# Side-chain swaps in a minibinder against a GreA/GreB family elongation factor

The target is a GreA/GreB family elongation factor from Flavobacteriia.

Target sequence: MKYPRIILDKKEYELIKALIHPISESTSLMNSCISRLREELKTAELFTNGADFPQDVIRLNSIVDVNTPFGIMKIQLVLPENSNSEQKRISILTPMGSALIGYAEKDKIMWEFPNGTHEVEILKVSHSQF

Starting binder sequence: QRKLPLPSREELEEIARRLARVNPEAYRRFMAEFGEPALYASAMIGIYDPLEALAHLRELKRQFEARQ

The two are predicted to dock like this:
């Protein structure tokens, strides 16, 4: 990992924490993803000033190019209420979305398949002009 | 280290039932073209409509082949 811990904007950290707090029973797939995210939140590095936030770190509304076994995916990471698969807006409450938040360009994620584990690389992080 | 975890057999079957329920004909074409590995990919990014999954995976495959 480029950074020793996940990096989050403080306001987004509070929002994510509140979002996942009431989730106690879900599919075992999502339970695993949420449990890992809760652990990472405990040691997250928090930024209170957006101007100081690292430009290569994935945050809410970031546009991310991800190298996967199926090719390069270009997605925007959003809150669940803003998700739209046709516009490639992927919820943070999906396995992929929860695995990307707070990571940086060049970081790698392992993707498990029945026939083995494949590597996912974060190629580029861009931020929306909202 | 972050991982996209392997669903259980039961979870995979539930994902398949959801896709088939939304559009049975599109689901059959999706499975015929991409097979079970692509079902995992759809679940990971939250796409449960087989027509959307088919379009997305065909585009990714096209981009991947163009890079070879």

All structures and outcomes here are computed predictions, and none has been tested by experiment.

## Helix 4 and the binder's N-terminal region

Is p.Lys61Arg predicted to make the starting design a weaker binder? No, just an equivalent one, so the start remains the current lead. On binder helix 4, lysine and arginine alike only graze target Phe70.

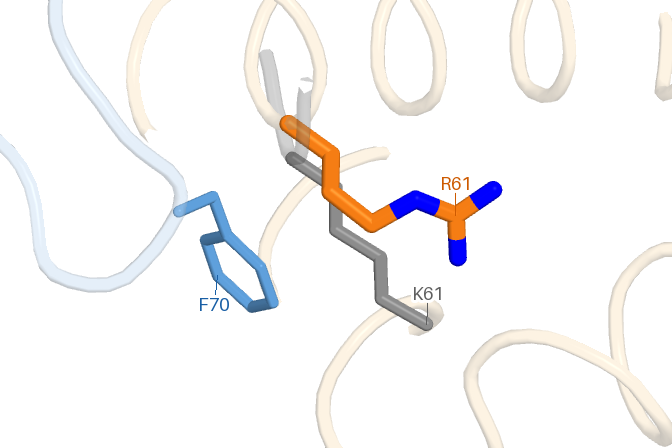
The p.Lys61Arg swap near target Phe70, with the old side chain gray, the new one orange and target residues blue. The close-ups each come from a single predicted structure, whose polar contacts are dashed; the text counts only contacts that most of the models share.

After p.Glu11Arg, how well is the design expected to bind? Less well than before. Glu11, on binder helix 1, rests against target Ser28 and Leu29, hydrogen-bonding to both backbones and the serine side chain. The mutant cannot be placed reliably, perhaps because arginine cannot accept hydrogen bonds as a carboxylate does.

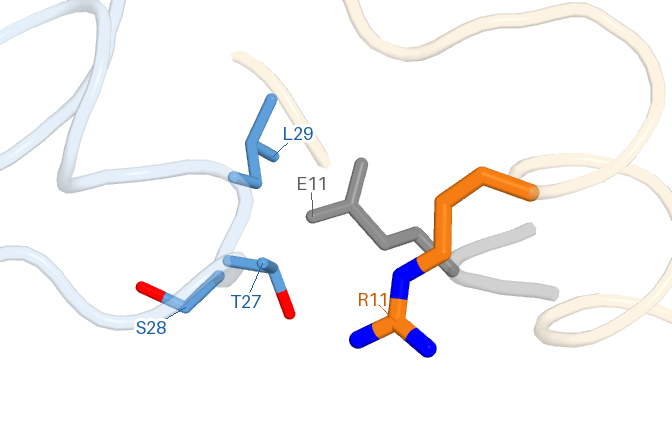
p.Glu11Arg with target Thr27, Ser28 and Leu29.

Does p.Arg2Asp send predicted binding up, down or leave it flat? Down. Arg2, in the binder's N-terminal loop, forms a salt bridge with target Glu40 and hydrogen-bonds to the backbone of target Ala99 and Ile101. No dependable arrangement emerges for the mutant, but aspartate would plausibly fall short of these partners and repel Glu40.

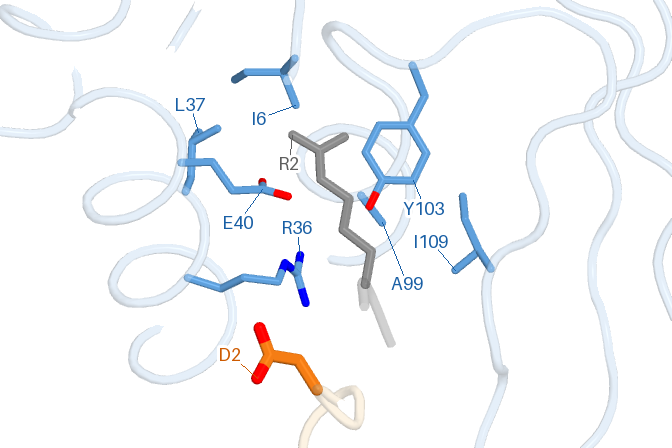
p.Arg2Asp laid onto the earlier design's pose, near target Arg36, Glu40, Ala99 and Tyr103.

## Helix 3 and the N-terminal loop

What should you anticipate from p.Ile45Phe? A predicted improvement, making this mutant the current lead. On binder helix 3, isoleucine contacts target Met73 and Met96. Phenylalanine keeps both and reaches target Ile90, suggesting that it fills this hydrophobic patch more fully.

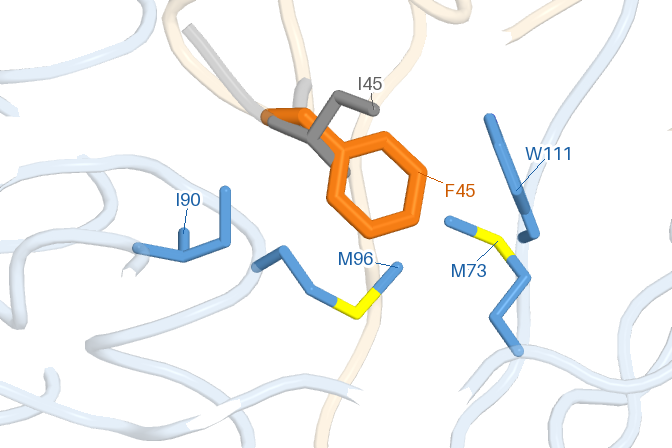
p.Ile45Phe with target Met73, Ile90, Met96 and Trp111.

Where does p.Leu6Met land relative to the current lead? On par in the predictions, so Leu6 stays. Either side chain in this binder loop lies against target Glu112, Phe113 and Pro114, as befits hydrophobic residues of similar size.

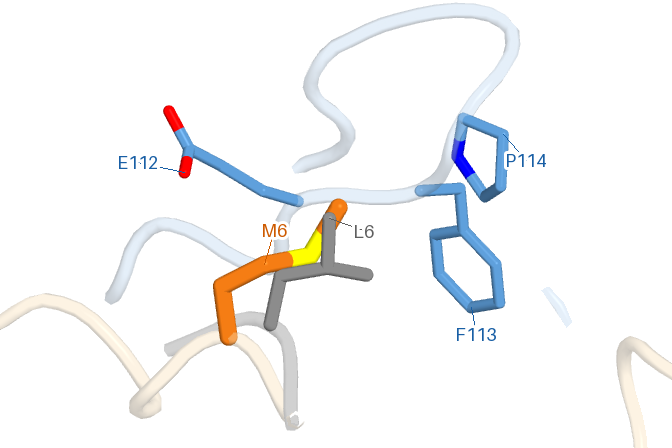
p.Leu6Met with target Glu112, Phe113 and Pro114.

Does p.Leu4Lys make a weaker binder? Yes, it is predicted to. In the binder's loop, Leu4 nestles against target Pro95, Met96 and Trp111 while its backbone pairs with target Met110 and Glu112. The mutant's placement is uncertain, though a charge probably suits these nonpolar surroundings poorly.

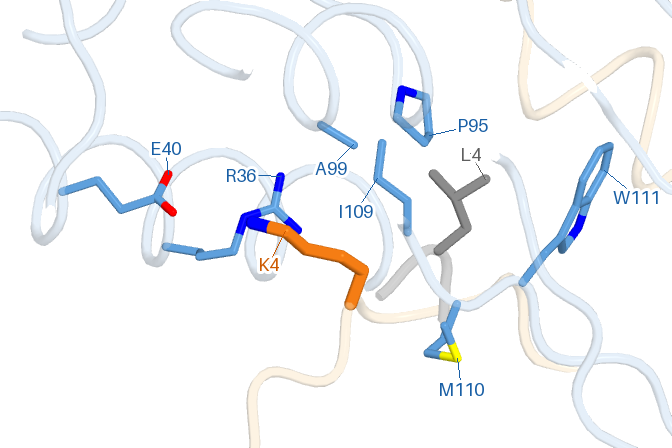
p.Leu4Lys laid onto the earlier design's pose, near target Pro95, Ile109, Met110 and Trp111.

## Helices 3 and 4

How well should the design bind after p.Phe64Arg? Far better, according to the prediction, and this becomes the current lead. Phe64, on binder helix 4, has no lasting contact with the target. Arginine hydrogen-bonds to the backbone of target Phe70, which binder Pro37 now also touches. The gain could owe more to removing an unpartnered aromatic ring than to the new bond.

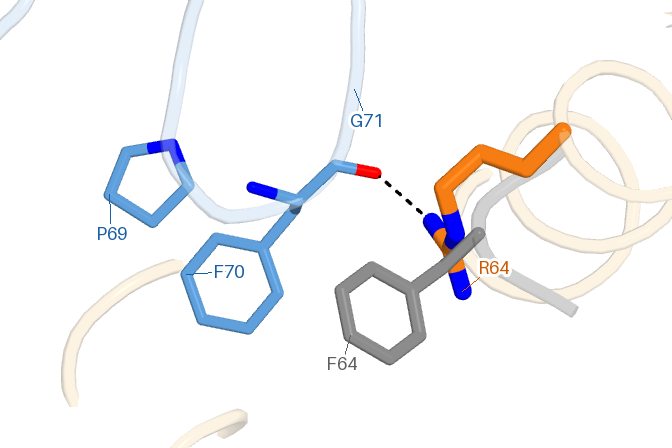
p.Phe64Arg with target Pro69, Phe70 and Gly71.

Up, down or flat: what does p.Glu52Val do to modelled binding? Up, and the swap is carried forward. Glu52, on binder helix 4, hydrogen-bonds to target Ser85 but sits close to the negative charge of target Glu86. Valine touches both residues, and relief from repulsion seems to outweigh the lost bond.

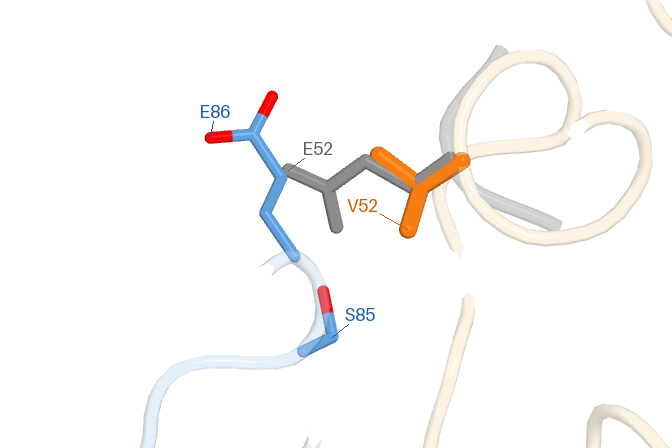
p.Glu52Val with target Ser85 and Glu86.

If you try p.Phe45Met, what can you expect? Essentially no predicted change, so binder helix 3 keeps Phe45. Methionine retains target Met73, Ile90 and Met96 and trades Trp111 for Ile75. A hydrophobic side chain with enough reach apparently serves here, with or without a ring.

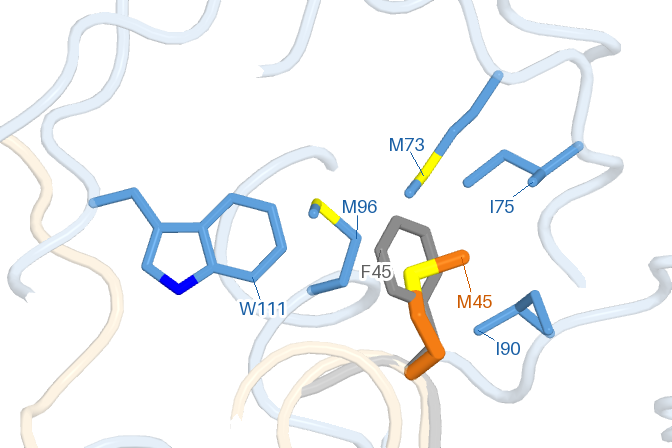
p.Phe45Met with target Met73, Ile75, Ile90, Met96 and Trp111.

## Around target Ser28 and Ser85

Where does p.Glu11Asp stand against the current lead? Level with it in the predictions, so Glu11 remains on binder helix 1. Aspartate preserves the hydrogen bond to target Ser28 and adds one to the backbone of target Leu29. Taken with the arginine mutant, this suggests that the carboxylate matters more than side-chain length.

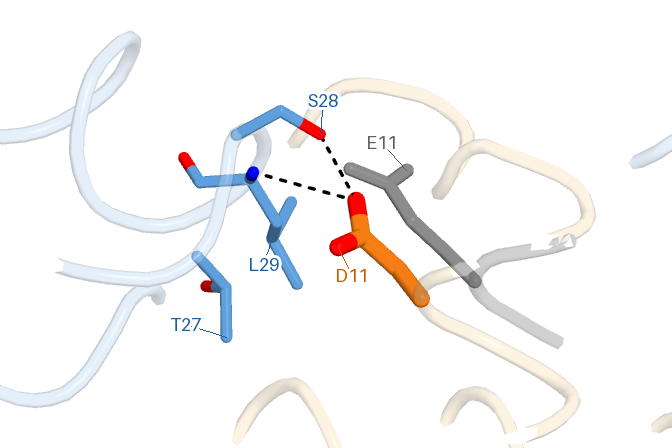
p.Glu11Asp with target Thr27, Ser28 and Leu29.

Would p.Ile47His weaken the binder? Yes, predicted binding is weaker. In the loop between binder helices 3 and 4, both residues touch target Ser85. Elsewhere, some contacts form and others lapse, including binder Lys3 resting against target Glu112, but these shifts do not clearly explain the decline.

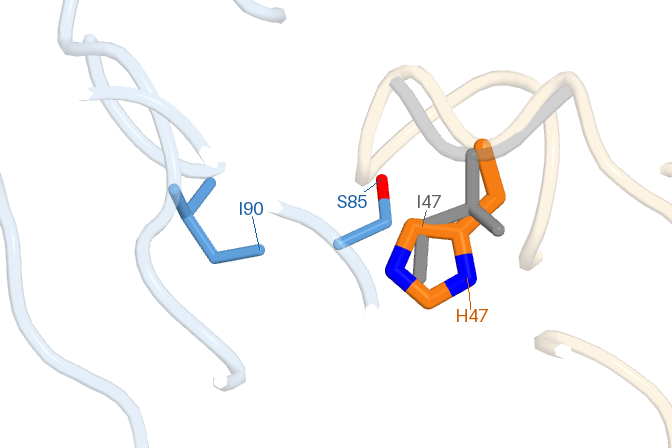
p.Ile47His with target Ser85 and Ile90.

## Around target Phe70 and Trp111

After p.Arg64Asp, how well is the design expected to bind? About as well as before, so Arg64 stays. On binder helix 4, arginine lies against target Phe70 and Gly71 and bonds to the Phe70 backbone. Aspartate holds no consistent contact, which implies that neither that bond nor the positive charge is essential.

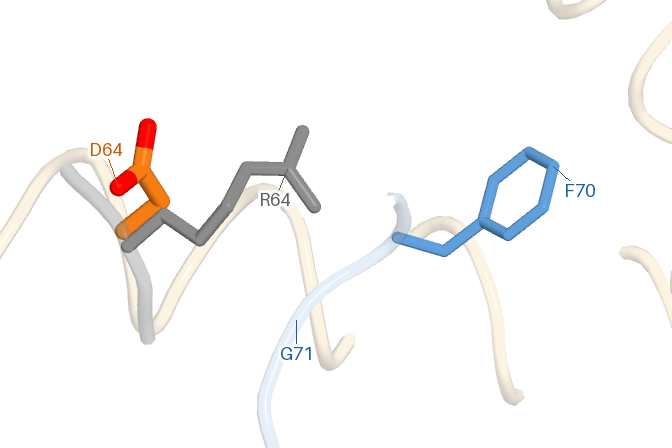
p.Arg64Asp with target Phe70 and Gly71.

Is computed binding up, down or flat with p.Arg64Met? Flat, and the current lead stands. Methionine gives up arginine's hydrogen bond and only brushes target Phe70 and Gly71. With such different residues performing alike at binder position 64, the earlier large gain probably comes from losing phenylalanine.

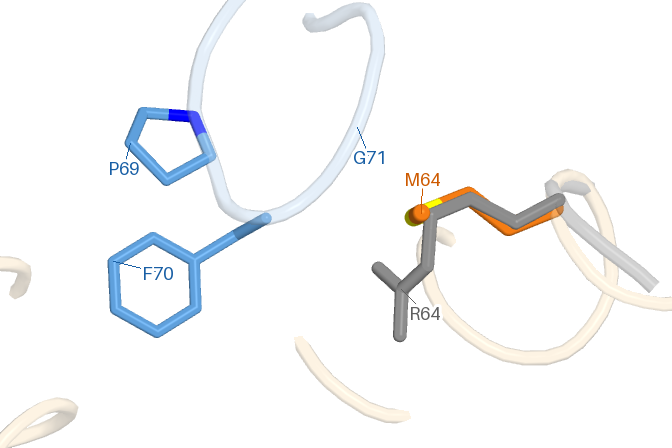
p.Arg64Met with target Pro69, Phe70 and Gly71.

What would you anticipate from p.Leu4Val? Much the same predicted binding, so the binder's loop keeps Leu4. Valine loses target Pro95, Met96 and Ile109, yet still touches Trp111 and pairs its backbone with target Met110 and now Glu112. A smaller nonpolar residue appears sufficient.

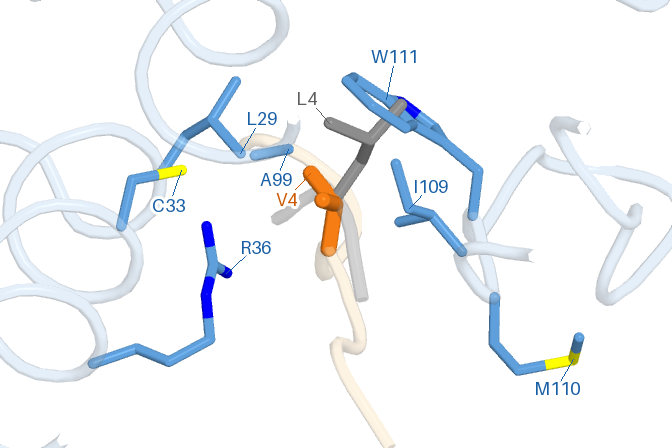
p.Leu4Val with target Ile109, Met110 and Trp111 among its neighbors.

Where does p.Leu60Phe land relative to the current lead? Below it in predicted binding. On binder helix 4, both side chains contact target Phe70, Gly71 and Met73. However, binder His56 parts from target Glu86, and binder Arg64 no longer rests against target Phe70. The ring may disturb its neighbors without finding a new partner.

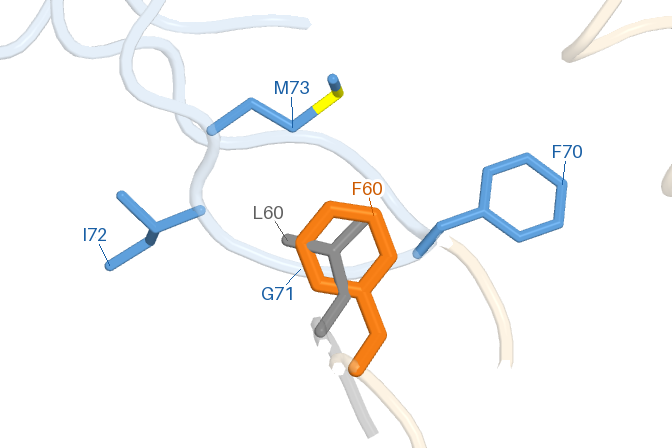
p.Leu60Phe with target Phe70, Gly71, Ile72 and Met73.

Does p.Ala41Phe make a weaker binder? It is predicted to be stronger, in fact, and becomes the current lead. On binder helix 3, alanine touches target Phe70 and Trp111, whereas phenylalanine meets Phe70 and Met73. Binder His56 also gains contact with target Met73. The ring plausibly fills hydrophobic space that a methyl group leaves open.

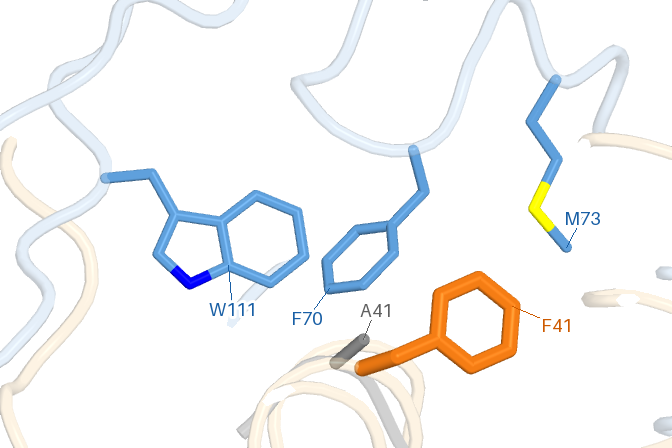
p.Ala41Phe with target Phe70, Met73 and Trp111.

How well should the design bind after p.Tyr40Gln? About equally well in the predictions, so Tyr40 stays on binder helix 3. Tyrosine lies against target Phe113 and Pro114. Glutamine keeps Phe113 and hydrogen-bonds to target Trp111 and the Glu112 backbone, which may make up for the lost ring.

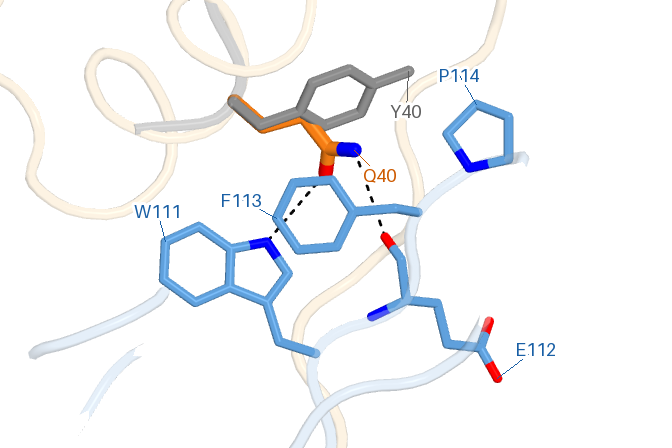
p.Tyr40Gln with target Trp111, Glu112, Phe113 and Pro114.

Up, down or flat: where does p.Leu4Phe take predicted binding? Down. In the binder's loop, phenylalanine keeps target Ile109 and Trp111 but exchanges Pro95 and Met96 for Cys33, Arg36 and Ala99. Binder Arg2 loses its hydrogen bonds to target Ile101 and Tyr103, suggesting that the ring crowds this nearby anchor.

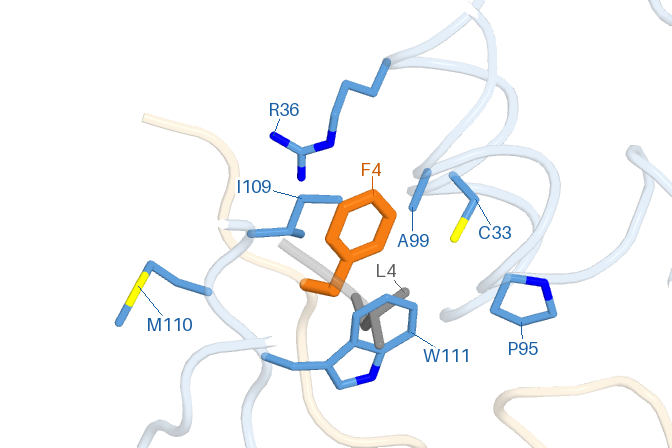
p.Leu4Phe with target Cys33, Arg36, Ala99, Ile109 and Trp111.

What can you expect from p.Leu4Lys, this time in the updated lead? A large predicted decline. Lysine keeps only target Trp111, losing leucine's other hydrophobic partners and its backbone pairing with target Met110. Binder Arg2 also loses its bond to target Ile101. As before, a charge in this nonpolar site seems to unsettle the binder's loop.

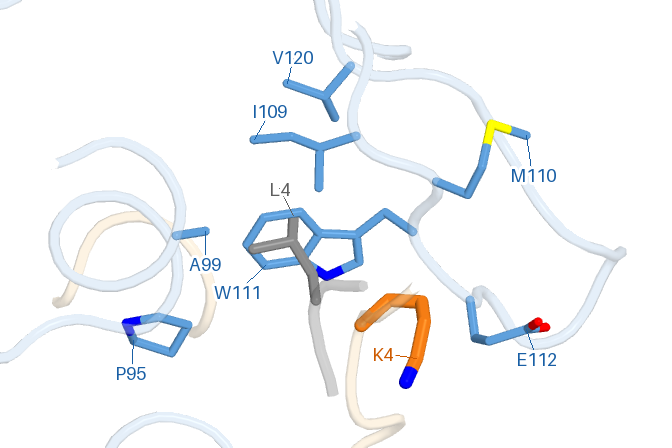
p.Leu4Lys with target Pro95, Ile109, Met110 and Trp111.

## The whole interface

The best design overall carries p.Ala41Phe, p.Ile45Phe, p.Glu52Val and p.Phe64Arg. It is predicted to bind far better than the start, and its interface is modelled with confidence.

Final binder sequence: QRKLPLPSREELEEIARRLARVNPEAYRRFMAEFGEPALYFSAMFGIYDPLVALAHLRELKRQREARQ

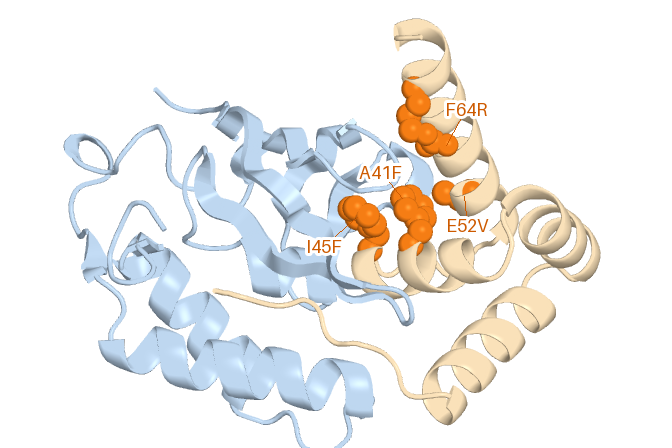
The final complex, with the target pale blue, the binder pale orange and side chains that differ from the start as orange spheres.

What does this target want from a binder? Near the binder's N-terminus, the predictions favor Arg2 facing target Glu40, leucine or valine at position 4 against target Trp111, and an acidic residue at 11 beside target Ser28. On helix 3, they favor substantial hydrophobic side chains around target Met73: phenylalanine at 41, and phenylalanine or methionine at 45. On helix 4, they prefer uncharged valine at 52, beside target Glu86, and leucine at 60.

Binder positions 6, 40 and 61 tolerate the alternatives tried, and 64 does equally well with arginine, aspartate or methionine. The predictions argue against reversing the charge at 2 or 11, and against lysine at 4, histidine at 47, glutamate at 52 and phenylalanine at 4, 60 or 64.